How does a protein grip a surface that mixes greasy side chains, charges and exposed backbone? This largely helical site on a PIN domain nuclease from Verrucomicrobiota presents all three, and a binder must cover its nonpolar patches without stranding polar groups away from water. The binder here is a nanobody of 121 residues. All structures and effects on binding are computed, not measured.

Target sequence: MGVIVDTSVWSLALQRRNPVDNPQTEALIELIGKGAAIMIGPVRQEILSGVRYTVQFDRLKSALSAFPDEPVKSNDFVEAARICNKCLDSGIVIGNTTCLIGAIAIAREMEILTIDQEFQKLTSVMKVPLYQT

Starting nanobody: QVQLQESGGGLVQPGGSLRLSCAASGFTVSSSNMSWVRQAPGEGREWVSSISRRGGRKWYADSVKGRFTIARDNVKNTLYLLMDSLKSDDTAVYYCAKWDIYPGYELDYYWGQGTQVTVSS

The predicted pose of the binder on its target:
Amino acid sequence: MGVIVDTSVWSLALQRRNPVDNPQTEALIELIGKGAAIMIGPVRQEILSGVRYTVQFDRLKSALSAFPDEPVKSNDFVEAARICNKCLDSGIVIGNTTCLIGAIAIAREMEILTIDQEFQKLTSVMKVPLYQT
Amino acid sequence: QVQLQESGGGLVQPGGSLRLSCAASGFTVSSSNMSWVRQAPGEGREWVSSISRRGGRKWYADSVKGRFTIARDNVKNTLYLLMDSLKSDDTAVYYCAKWDIYPGYELDYYWGQGTQVTVSS
């Protein structure tokens, strides 16, 4: 069973001087070591979009190729839209990528490792499996 | 320069055993996280096993638990995969990998050329 690691945790781990000082970055290291860290296309895009120098971009792209994308299907986007509408009915606005990650996590019975507060808002509307650190 | 060279693959019958070796240079195997990954023809890469930096933790994929053992020899600077009770589904190219995460958007992930394991009667 895999754990989707969103951009917030990847960015934290890649920017911090000492990732072992933070439970979220320690969780990422453990998930990588277990072969359980799941990448998806939108997260890959967001990580690489922050890297503007070509040499650094190419090095990170090459290293991230070790993490194949979980395939995304047309129905995942439909379910993400259902999640977004359910949140709107409760007066909560959640970004499209957050809804998509939620939809994939539910459909694939995967957990989400994140520090993005949008996922806390999402859990107030529906059951979304968050990875406990 | 980080270099990884796998060896010890070959043709074996089902139920047989092999020991794969991964000779490392340019870093110390005890100072990095290390993994074995395999790729069968026409398929994506499948994680097999990992050993943490300093060897405090070892992990195995469910498909190999109880049959494979990851180990290292710090004197020879070599990572091993001891494979027992081999099945035809274990047929693949096996790669050794070194990985670490560093500040400054620096992710190390290096792997070697691989060694072929074929399990066939």
């Amino acid at each position: 069973m895999g754990v989707i690691v969103d951009t917030s945790v990847w960015s934290l781990a890649l920017q911090r001087r000492n990732p072992v000082d933070n439970p979220q970055t320690e969780a990422l290291i453990e998930l990588i070591g277990k072969g359980a860290a799941i990448m998806i296309g939108p997260v890959r895009q967001e990580i690489l979009s922050g890297v503007r120098y070509t040499v650094q971009f190419d090095r990170l792209k090459s290293a991230l190729s070790a993490f194949p994308d979980e395939p995304v299907k047309s129905n995942d986007f439909v379910e993400a839209a259902r999640i977004c509408n359910k949140c709107l009915d409760s007066g909560i606005v959640i970004g499209n990528t957050t809804c998509l990650i939620g939809a994939i996590a539910i459909a694939r019975e995967m957990e989400i490792l994140t520090i993005d507060q949008e996922f806390q808002k999402l859990t107030s509307v529906m059951k979304v499996p968050l990875y406990q650190t | 320069q980080v270099q990884l060279q796998e060896s010890g693959g070959g043709l074996v019958q089902p139920g047989g055993s092999l020991r794969l070796s991964c000779a490392a240079s340019g870093f110390t195997v005890s100072s990095s996280n290390m993994s074995w990954v395999r790729q069968a023809p026409g398929e994506g890469r499948e994680w097999v096993s990992s050993i943490s930096r300093r060897g405090g933790r070892k992990w195995y994929a469910d498909s190999v638990k109880g049959r494979f053992t990851i180990a290292r020899d710090n004197v020879k600077n070599t990572l091993y995969l001891l494979m027992d009770s081999l099945k035809s589904d274990d047929t693949a190219v096996y790669y050794c990998a070194k990985w670490d995460i560093y500040p400054g958007y620096e992710l190390d992930y290096y792997w070697g050329q691989g060694t072929q394991v074929t399990v066939s009667s």

Residues are numbered sequentially along each chain, not by an antibody scheme. Each mutant is made from, and compared with, the baseline: the best design so far, initially the starting nanobody. Substitutions are always in the binder.

## Mutant 1: Leu107 in CDR3

Problem: Leu107 rests against target Leu60, Ala63 and Leu64. Will changing leucine 107 to asparagine let the binder engage the target more strongly?

Solution: No, far less strongly, the prediction says, and the baseline stands. The mutant cannot be placed reliably on the target. Asparagine is close to leucine in size, so the likely trouble is a polar amide facing a hydrocarbon patch.

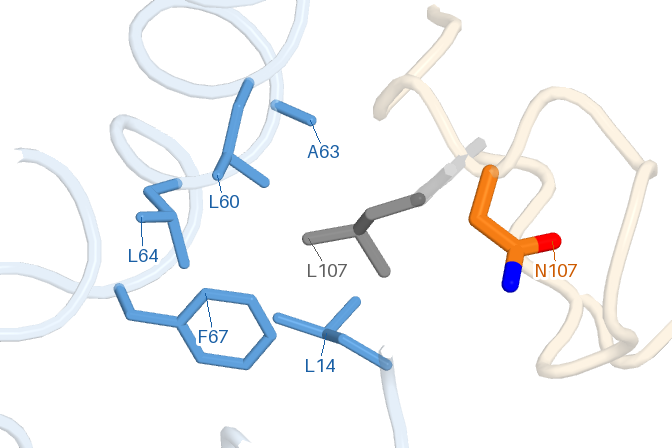
Leucine 107 (gray) to asparagine (orange), overlaid on the baseline pose, with target residues including Leu60, Ala63 and Leu64 in blue. Here and below, any dashes link polar atoms that lie close in one sampled model; the discussion ignores those that don't recur across predictions.

## Mutant 2: Tyr105 in CDR3

Problem: Tyr105 contacts target Leu14, Gln15 and Val51, and shares a backbone hydrogen bond with that leucine. Is tyrosine 105 to glycine affinity-enhancing, affinity-reducing or neutral?

Solution: Neutral, as modelled, so tyrosine stays. Gly105 only grazes target Leu14, Gln15 and Arg16. The contacts do not explain why losing so much packing costs so little.

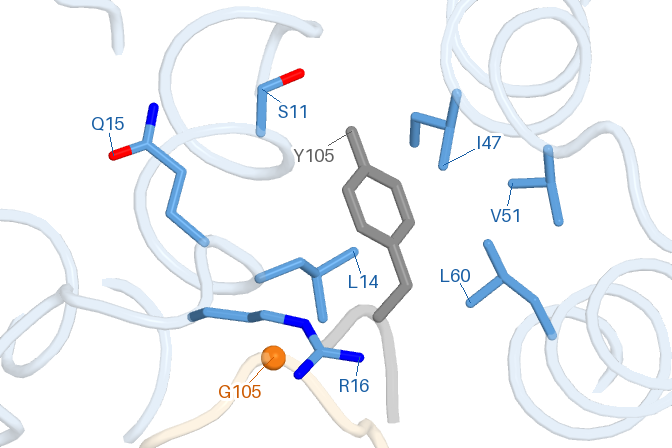
Tyrosine 105 to glycine, near target Leu14, Gln15, Arg16 and Val51.

## Mutant 3: Tyr105 in CDR3

Problem: Tyr105 again lies against target Leu14, Gln15 and Val51. What would you expect from changing tyrosine 105 to tryptophan?

Solution: Expect roughly unchanged binding; the baseline remains. Trp105 keeps those contacts and the backbone bond, and adds target Ser11, Gln56 and Leu60. Elsewhere, binder Trp47 bonds to the backbone of target Gly33, and binder Trp59 reaches target Glu30. With glycine and tryptophan both tolerated, side-chain size seems to matter little here.

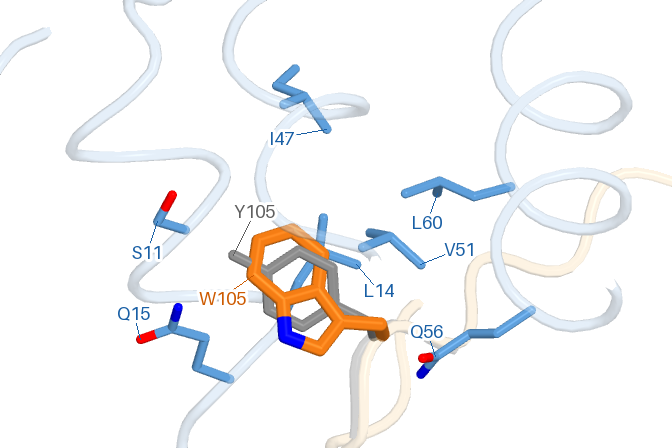
Tyrosine 105 to tryptophan, among target Ser11, Leu14, Gln15, Val51, Gln56 and Leu60.

## Mutant 4: Trp59 in CDR2

Problem: Trp59 covers target Gly33 and Lys34. Would tryptophan 59 to serine be a gain or a loss for binding?

Solution: A predicted loss, so it is dropped. Ser59 merely brushes target Lys34, although binder Trp47 gains a hydrogen bond to the backbone of target Gly33. Glycine leaves the target's main chain open to a flat ring, and serine is probably too small to cover it.

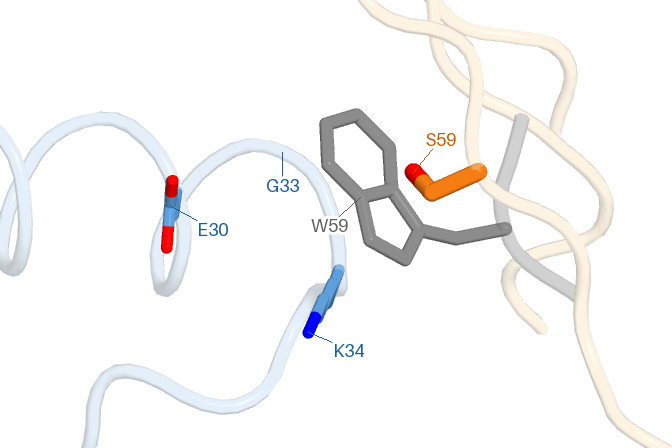
Tryptophan 59 to serine, beside target Glu30, Gly33 and Lys34.

## Mutant 5: Trp59 in CDR2

Problem: With Trp59 back against target Gly33 and Lys34, will changing tryptophan 59 to asparagine make the binder engage more strongly?

Solution: No, it is predicted to engage far less strongly, and tryptophan stays. No dependable binding arrangement emerges. A small polar amide presumably cannot replace the broad face of the ring.

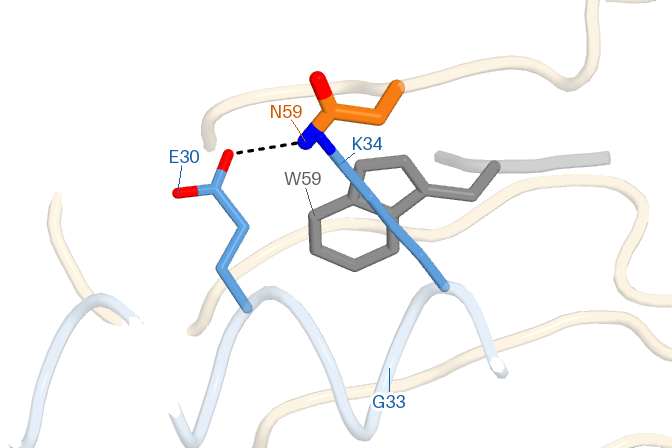
Tryptophan 59 to asparagine, with target Glu30, Gly33 and Lys34.

## Mutant 6: Tyr109 in CDR3

Problem: Tyr109 sits on target Ala63, Ala66 and Phe67. How would you classify tyrosine 109 to methionine: affinity-enhancing, affinity-reducing or neutral?

Solution: Neutral in the prediction, leaving the baseline as it is. Met109 keeps both target alanines but not Phe67, while binder Trp59 picks up target Glu30. A flexible nonpolar chain apparently covers enough of this patch to stand in for the ring.

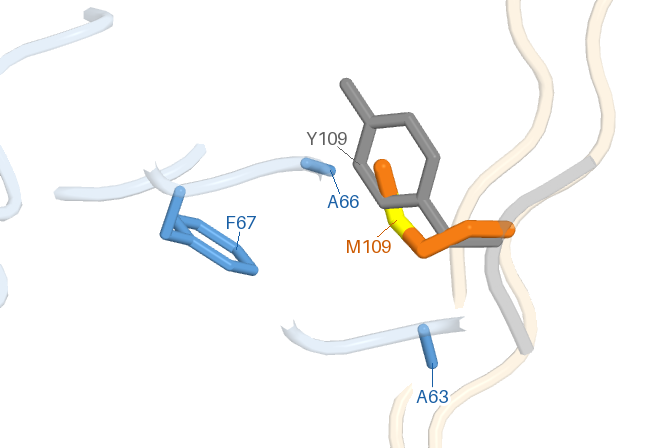
Tyrosine 109 to methionine, next to target Ala63, Ala66 and Phe67.

## Mutant 7: Ile101 in CDR3

Problem: Ile101 nestles against target Ala13 and Leu28. What would you expect if isoleucine 101 were changed to tyrosine?

Solution: Expect much weaker binding; isoleucine is retained. The modelling yields no trustworthy complex. Isoleucine fits between two helical stretches of the target, where a long, rigid ring with a polar tip probably lacks room.

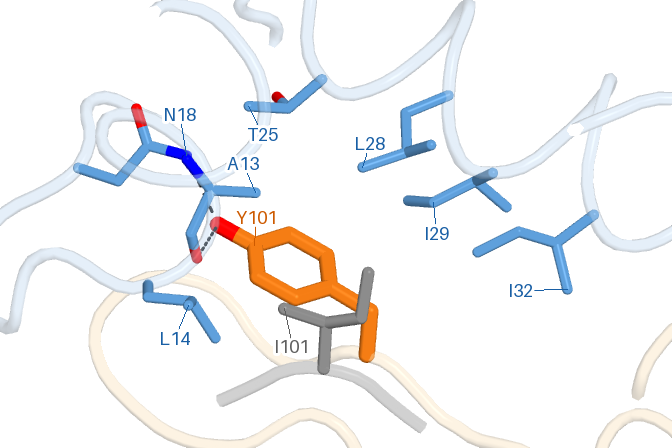
Isoleucine 101 to tyrosine, among target Ala13, Leu14, Leu28, Ile29 and Ile32.

## Mutant 8: Trp59 in CDR2

Problem: Trp59 lies over target Gly33 and Lys34. Would binding gain or lose from changing tryptophan 59 to tyrosine?

Solution: Neither, as computed, so the baseline holds. Tyr59 covers the same two residues, though the salt bridge from binder Arg57 to target Glu30 disappears. This suggests that an aromatic face matters more than tryptophan itself.

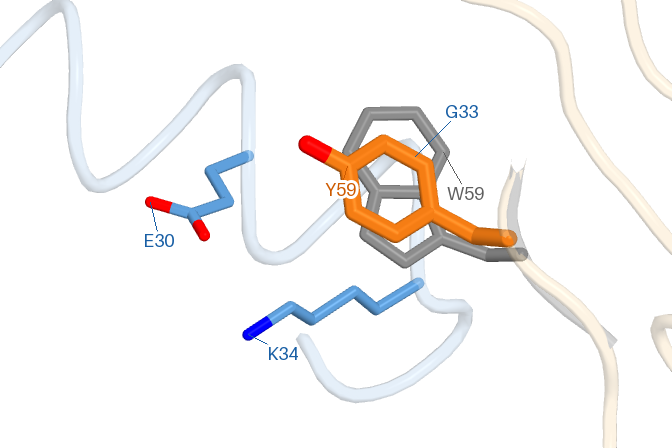
Tryptophan 59 to tyrosine, alongside target Glu30, Gly33 and Lys34.

## Mutant 9: Trp59 in CDR2

Problem: Trp59 touches target Gly33 and the positively charged Lys34. Will changing tryptophan 59 to aspartate let the binder hold the target more strongly?

Solution: No, less strongly by prediction, and it is set aside. Asp59 touches target Lys34 but forms no salt bridge. Binder Leu107 also loses target Leu60 and Leu64, and binder Tyr109 loses target Ala63. Opposite charge seems a poor replacement for ring packing, with effects that reach across the interface.

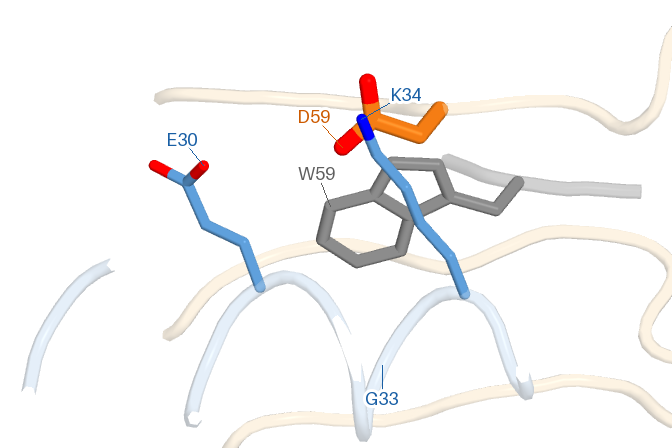
Tryptophan 59 to aspartate, near target Glu30, Gly33 and Lys34.

## Mutant 10: Ser50 in CDR2

Problem: Ser50 touches target Gly33 and hydrogen-bonds to its backbone. Does serine 50 to glutamate count as affinity-enhancing, affinity-reducing or neutral?

Solution: Strongly affinity-reducing in the prediction, so serine stays. The binder finds no convincing placement. Glutamate is longer, charged and unable to donate a hydrogen bond as a hydroxyl does, so it likely fits badly this close to the target's backbone.

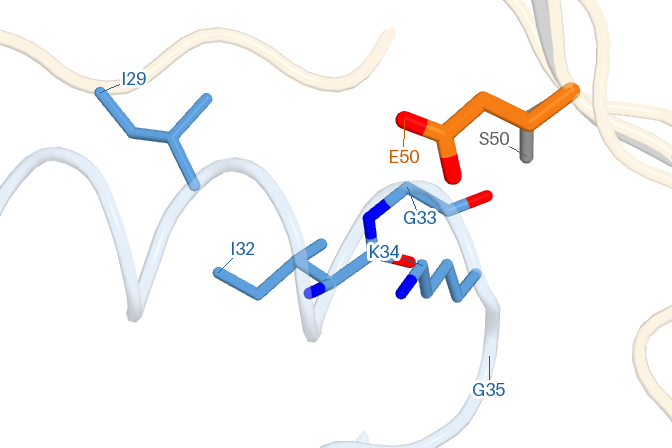
Serine 50 to glutamate, overlaid on the baseline pose, with target Ile32, Gly33, Lys34 and Gly35.

## Mutant 11: Arg57 in CDR2

Problem: Arg57 forms a salt bridge with target Glu30. What would you expect from changing arginine 57 to glutamate?

Solution: Expect about the same binding, with no change of baseline. Glu57 makes no lasting contact with the target. The bridge probably contributes little, perhaps because water competes for both charges. Mutant 8 also loses it without evident cost.

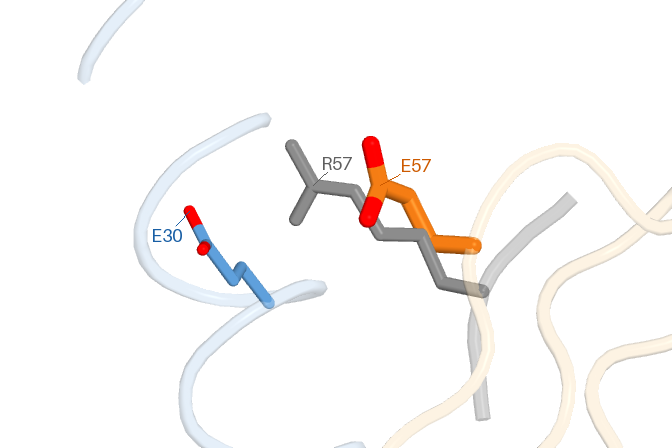
Arginine 57 to glutamate, with target Glu30.

## Mutant 12: Trp59 in CDR2

Problem: Trp59 presses on target Gly33 and Lys34. Is tryptophan 59 to methionine a gain or a loss for binding?

Solution: A large predicted loss, so tryptophan remains. No reliable pose is found. Nonpolar character alone appears insufficient, since of the replacements tried only aromatic tyrosine holds up. The contacts do not show why methionine and asparagine fare worse than serine and aspartate.

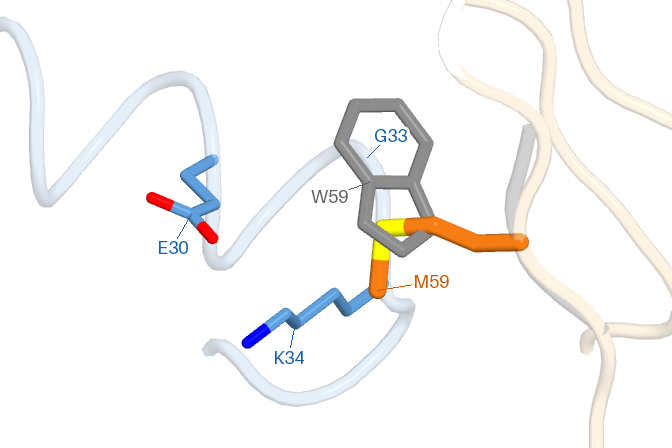
Tryptophan 59 to methionine, overlaid on the baseline pose, beside target Glu30, Gly33 and Lys34.

## Mutant 13: Gly104 in CDR3

Problem: Gly104 makes a backbone-to-backbone hydrogen bond with target Leu14. Will changing glycine 104 to asparagine let the binder engage more strongly?

Solution: Yes, more strongly, as predicted, and this mutant becomes the baseline. Asn104 keeps that bond and adds one from its backbone to target Gln56, while binder Trp59 gains contact with target Glu30. Because the new bond uses the main chain, asparagine may help by steadying the loop, being less flexible than glycine.

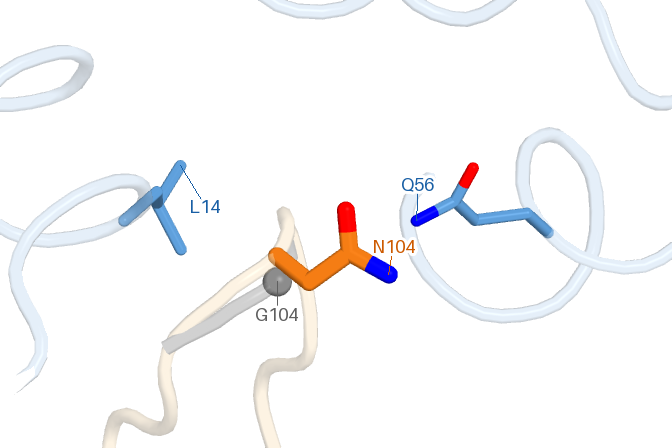
Glycine 104 to asparagine, with target Leu14 and Gln56.

## Mutant 14: Arg53 in CDR2

Problem: In the baseline carrying Asn104, Arg53 has no persistent contact with the target. Is arginine 53 to tyrosine affinity-enhancing, affinity-reducing or neutral?

Solution: Affinity-enhancing, as modelled, so the baseline now carries both Tyr53 and Asn104. Tyr53 makes no persistent contact either, which leaves the gain unexplained. An indirect effect on the shape of CDR2 is one possibility.

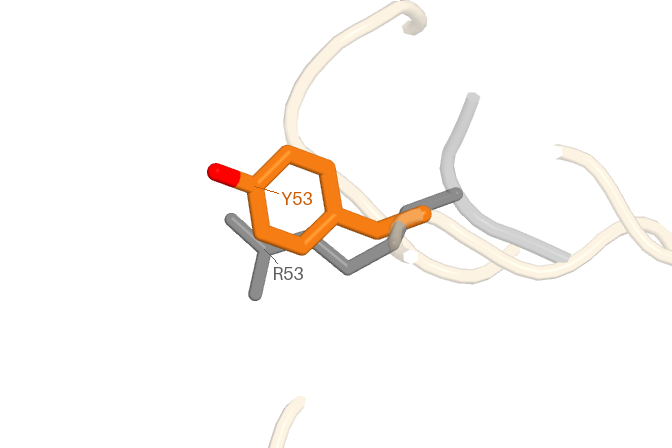
Arginine 53 to tyrosine, with no target residue near enough to draw.

## Mutant 15: Tyr109 in CDR3

Problem: Tyr109 still contacts target Ala63, Ala66 and Phe67. What would you expect on changing tyrosine 109 to isoleucine?

Solution: Expect far weaker binding; tyrosine is kept. Ile109 retains target Ala66 and Phe67 but loses Ala63. Binder Ile101 loses target Ile29, and binder Tyr105 its hydrogen bond to target Ser11, though binder Arg54 now touches target Glu26. Isoleucine branches next to the backbone and may shift CDR3 in a way that tyrosine and methionine do not, although the methionine result comes from an earlier baseline.

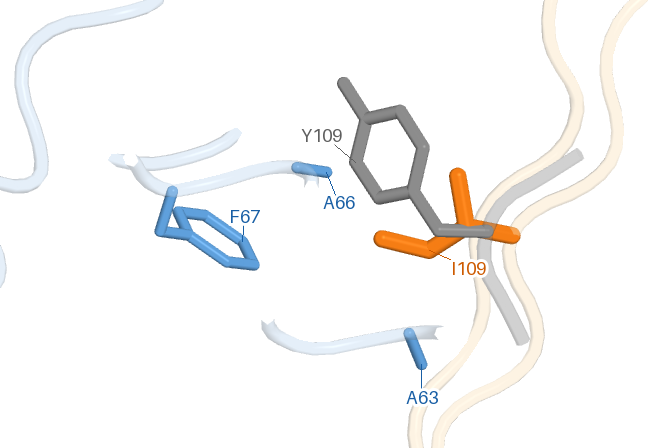
Tyrosine 109 to isoleucine, beside target Ala63, Ala66 and Phe67.

## Mutant 16: Asp108 in CDR3

Problem: Asp108 only skims target Ala63. Would aspartate 108 to glutamate be a gain or a loss for binding?

Solution: A computed loss, so aspartate stays. Glu108 makes the same glancing contact, which offers no explanation. With the charge unchanged, the extra length may disturb the loop itself.

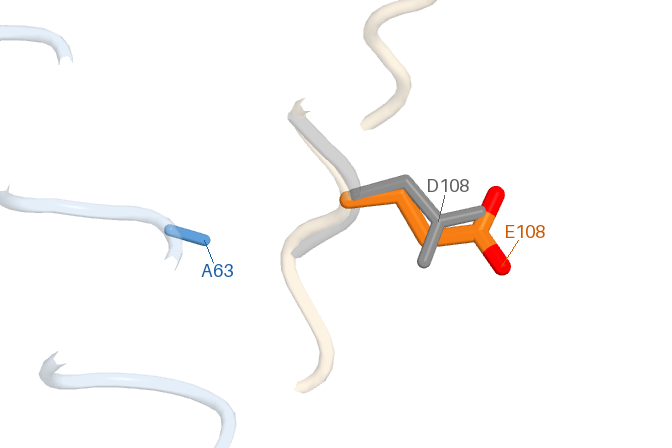
Aspartate 108 to glutamate, near target Ala63.

## What this target wants

The best design is mutant 14, which combines glycine 104 to asparagine with arginine 53 to tyrosine. It is predicted to bind far better than the starting nanobody, and its modelled interface carries moderate confidence.

Final nanobody: QVQLQESGGGLVQPGGSLRLSCAASGFTVSSSNMSWVRQAPGEGREWVSSISYRGGRKWYADSVKGRFTIARDNVKNTLYLLMDSLKSDDTAVYYCAKWDIYPNYELDYYWGQGTQVTVSS

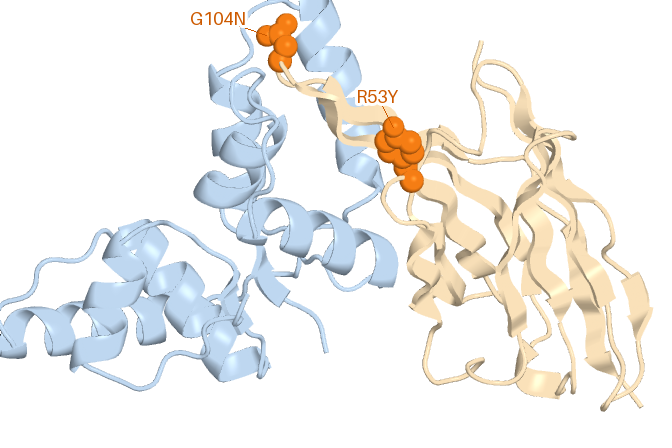
The whole final complex, with the target pale blue, the binder pale orange, and binder side chains Tyr53 and Asn104 as orange spheres.

The predictions favor close, largely nonpolar packing on the target's helices. Around target Gly33 and Lys34, they favor an aromatic ring at binder position 59 and a small hydrogen-bonding serine at 50. Binder Trp47 and Trp99 also pack in this region, but are untested.

In CDR3, they favor compact hydrophobic isoleucine at 101, leucine at 107 against target Leu60, Ala63 and Leu64, and tyrosine or flexible methionine at 109. Asparagine is preferred at 104, where the binder's backbone bonds to target Leu14 and Gln56. Binder Tyr53 and Asp108 are preferred for reasons the contacts do not reveal, while side-chain size at 105 and charge at 57 appear to matter little.

The substitutions to avoid, by these predictions, are nonaromatic residues at 59, a long charged chain at 50, a bulky ring at 101, a polar amide at 107, a longer acid at 108 and branched isoleucine at 109.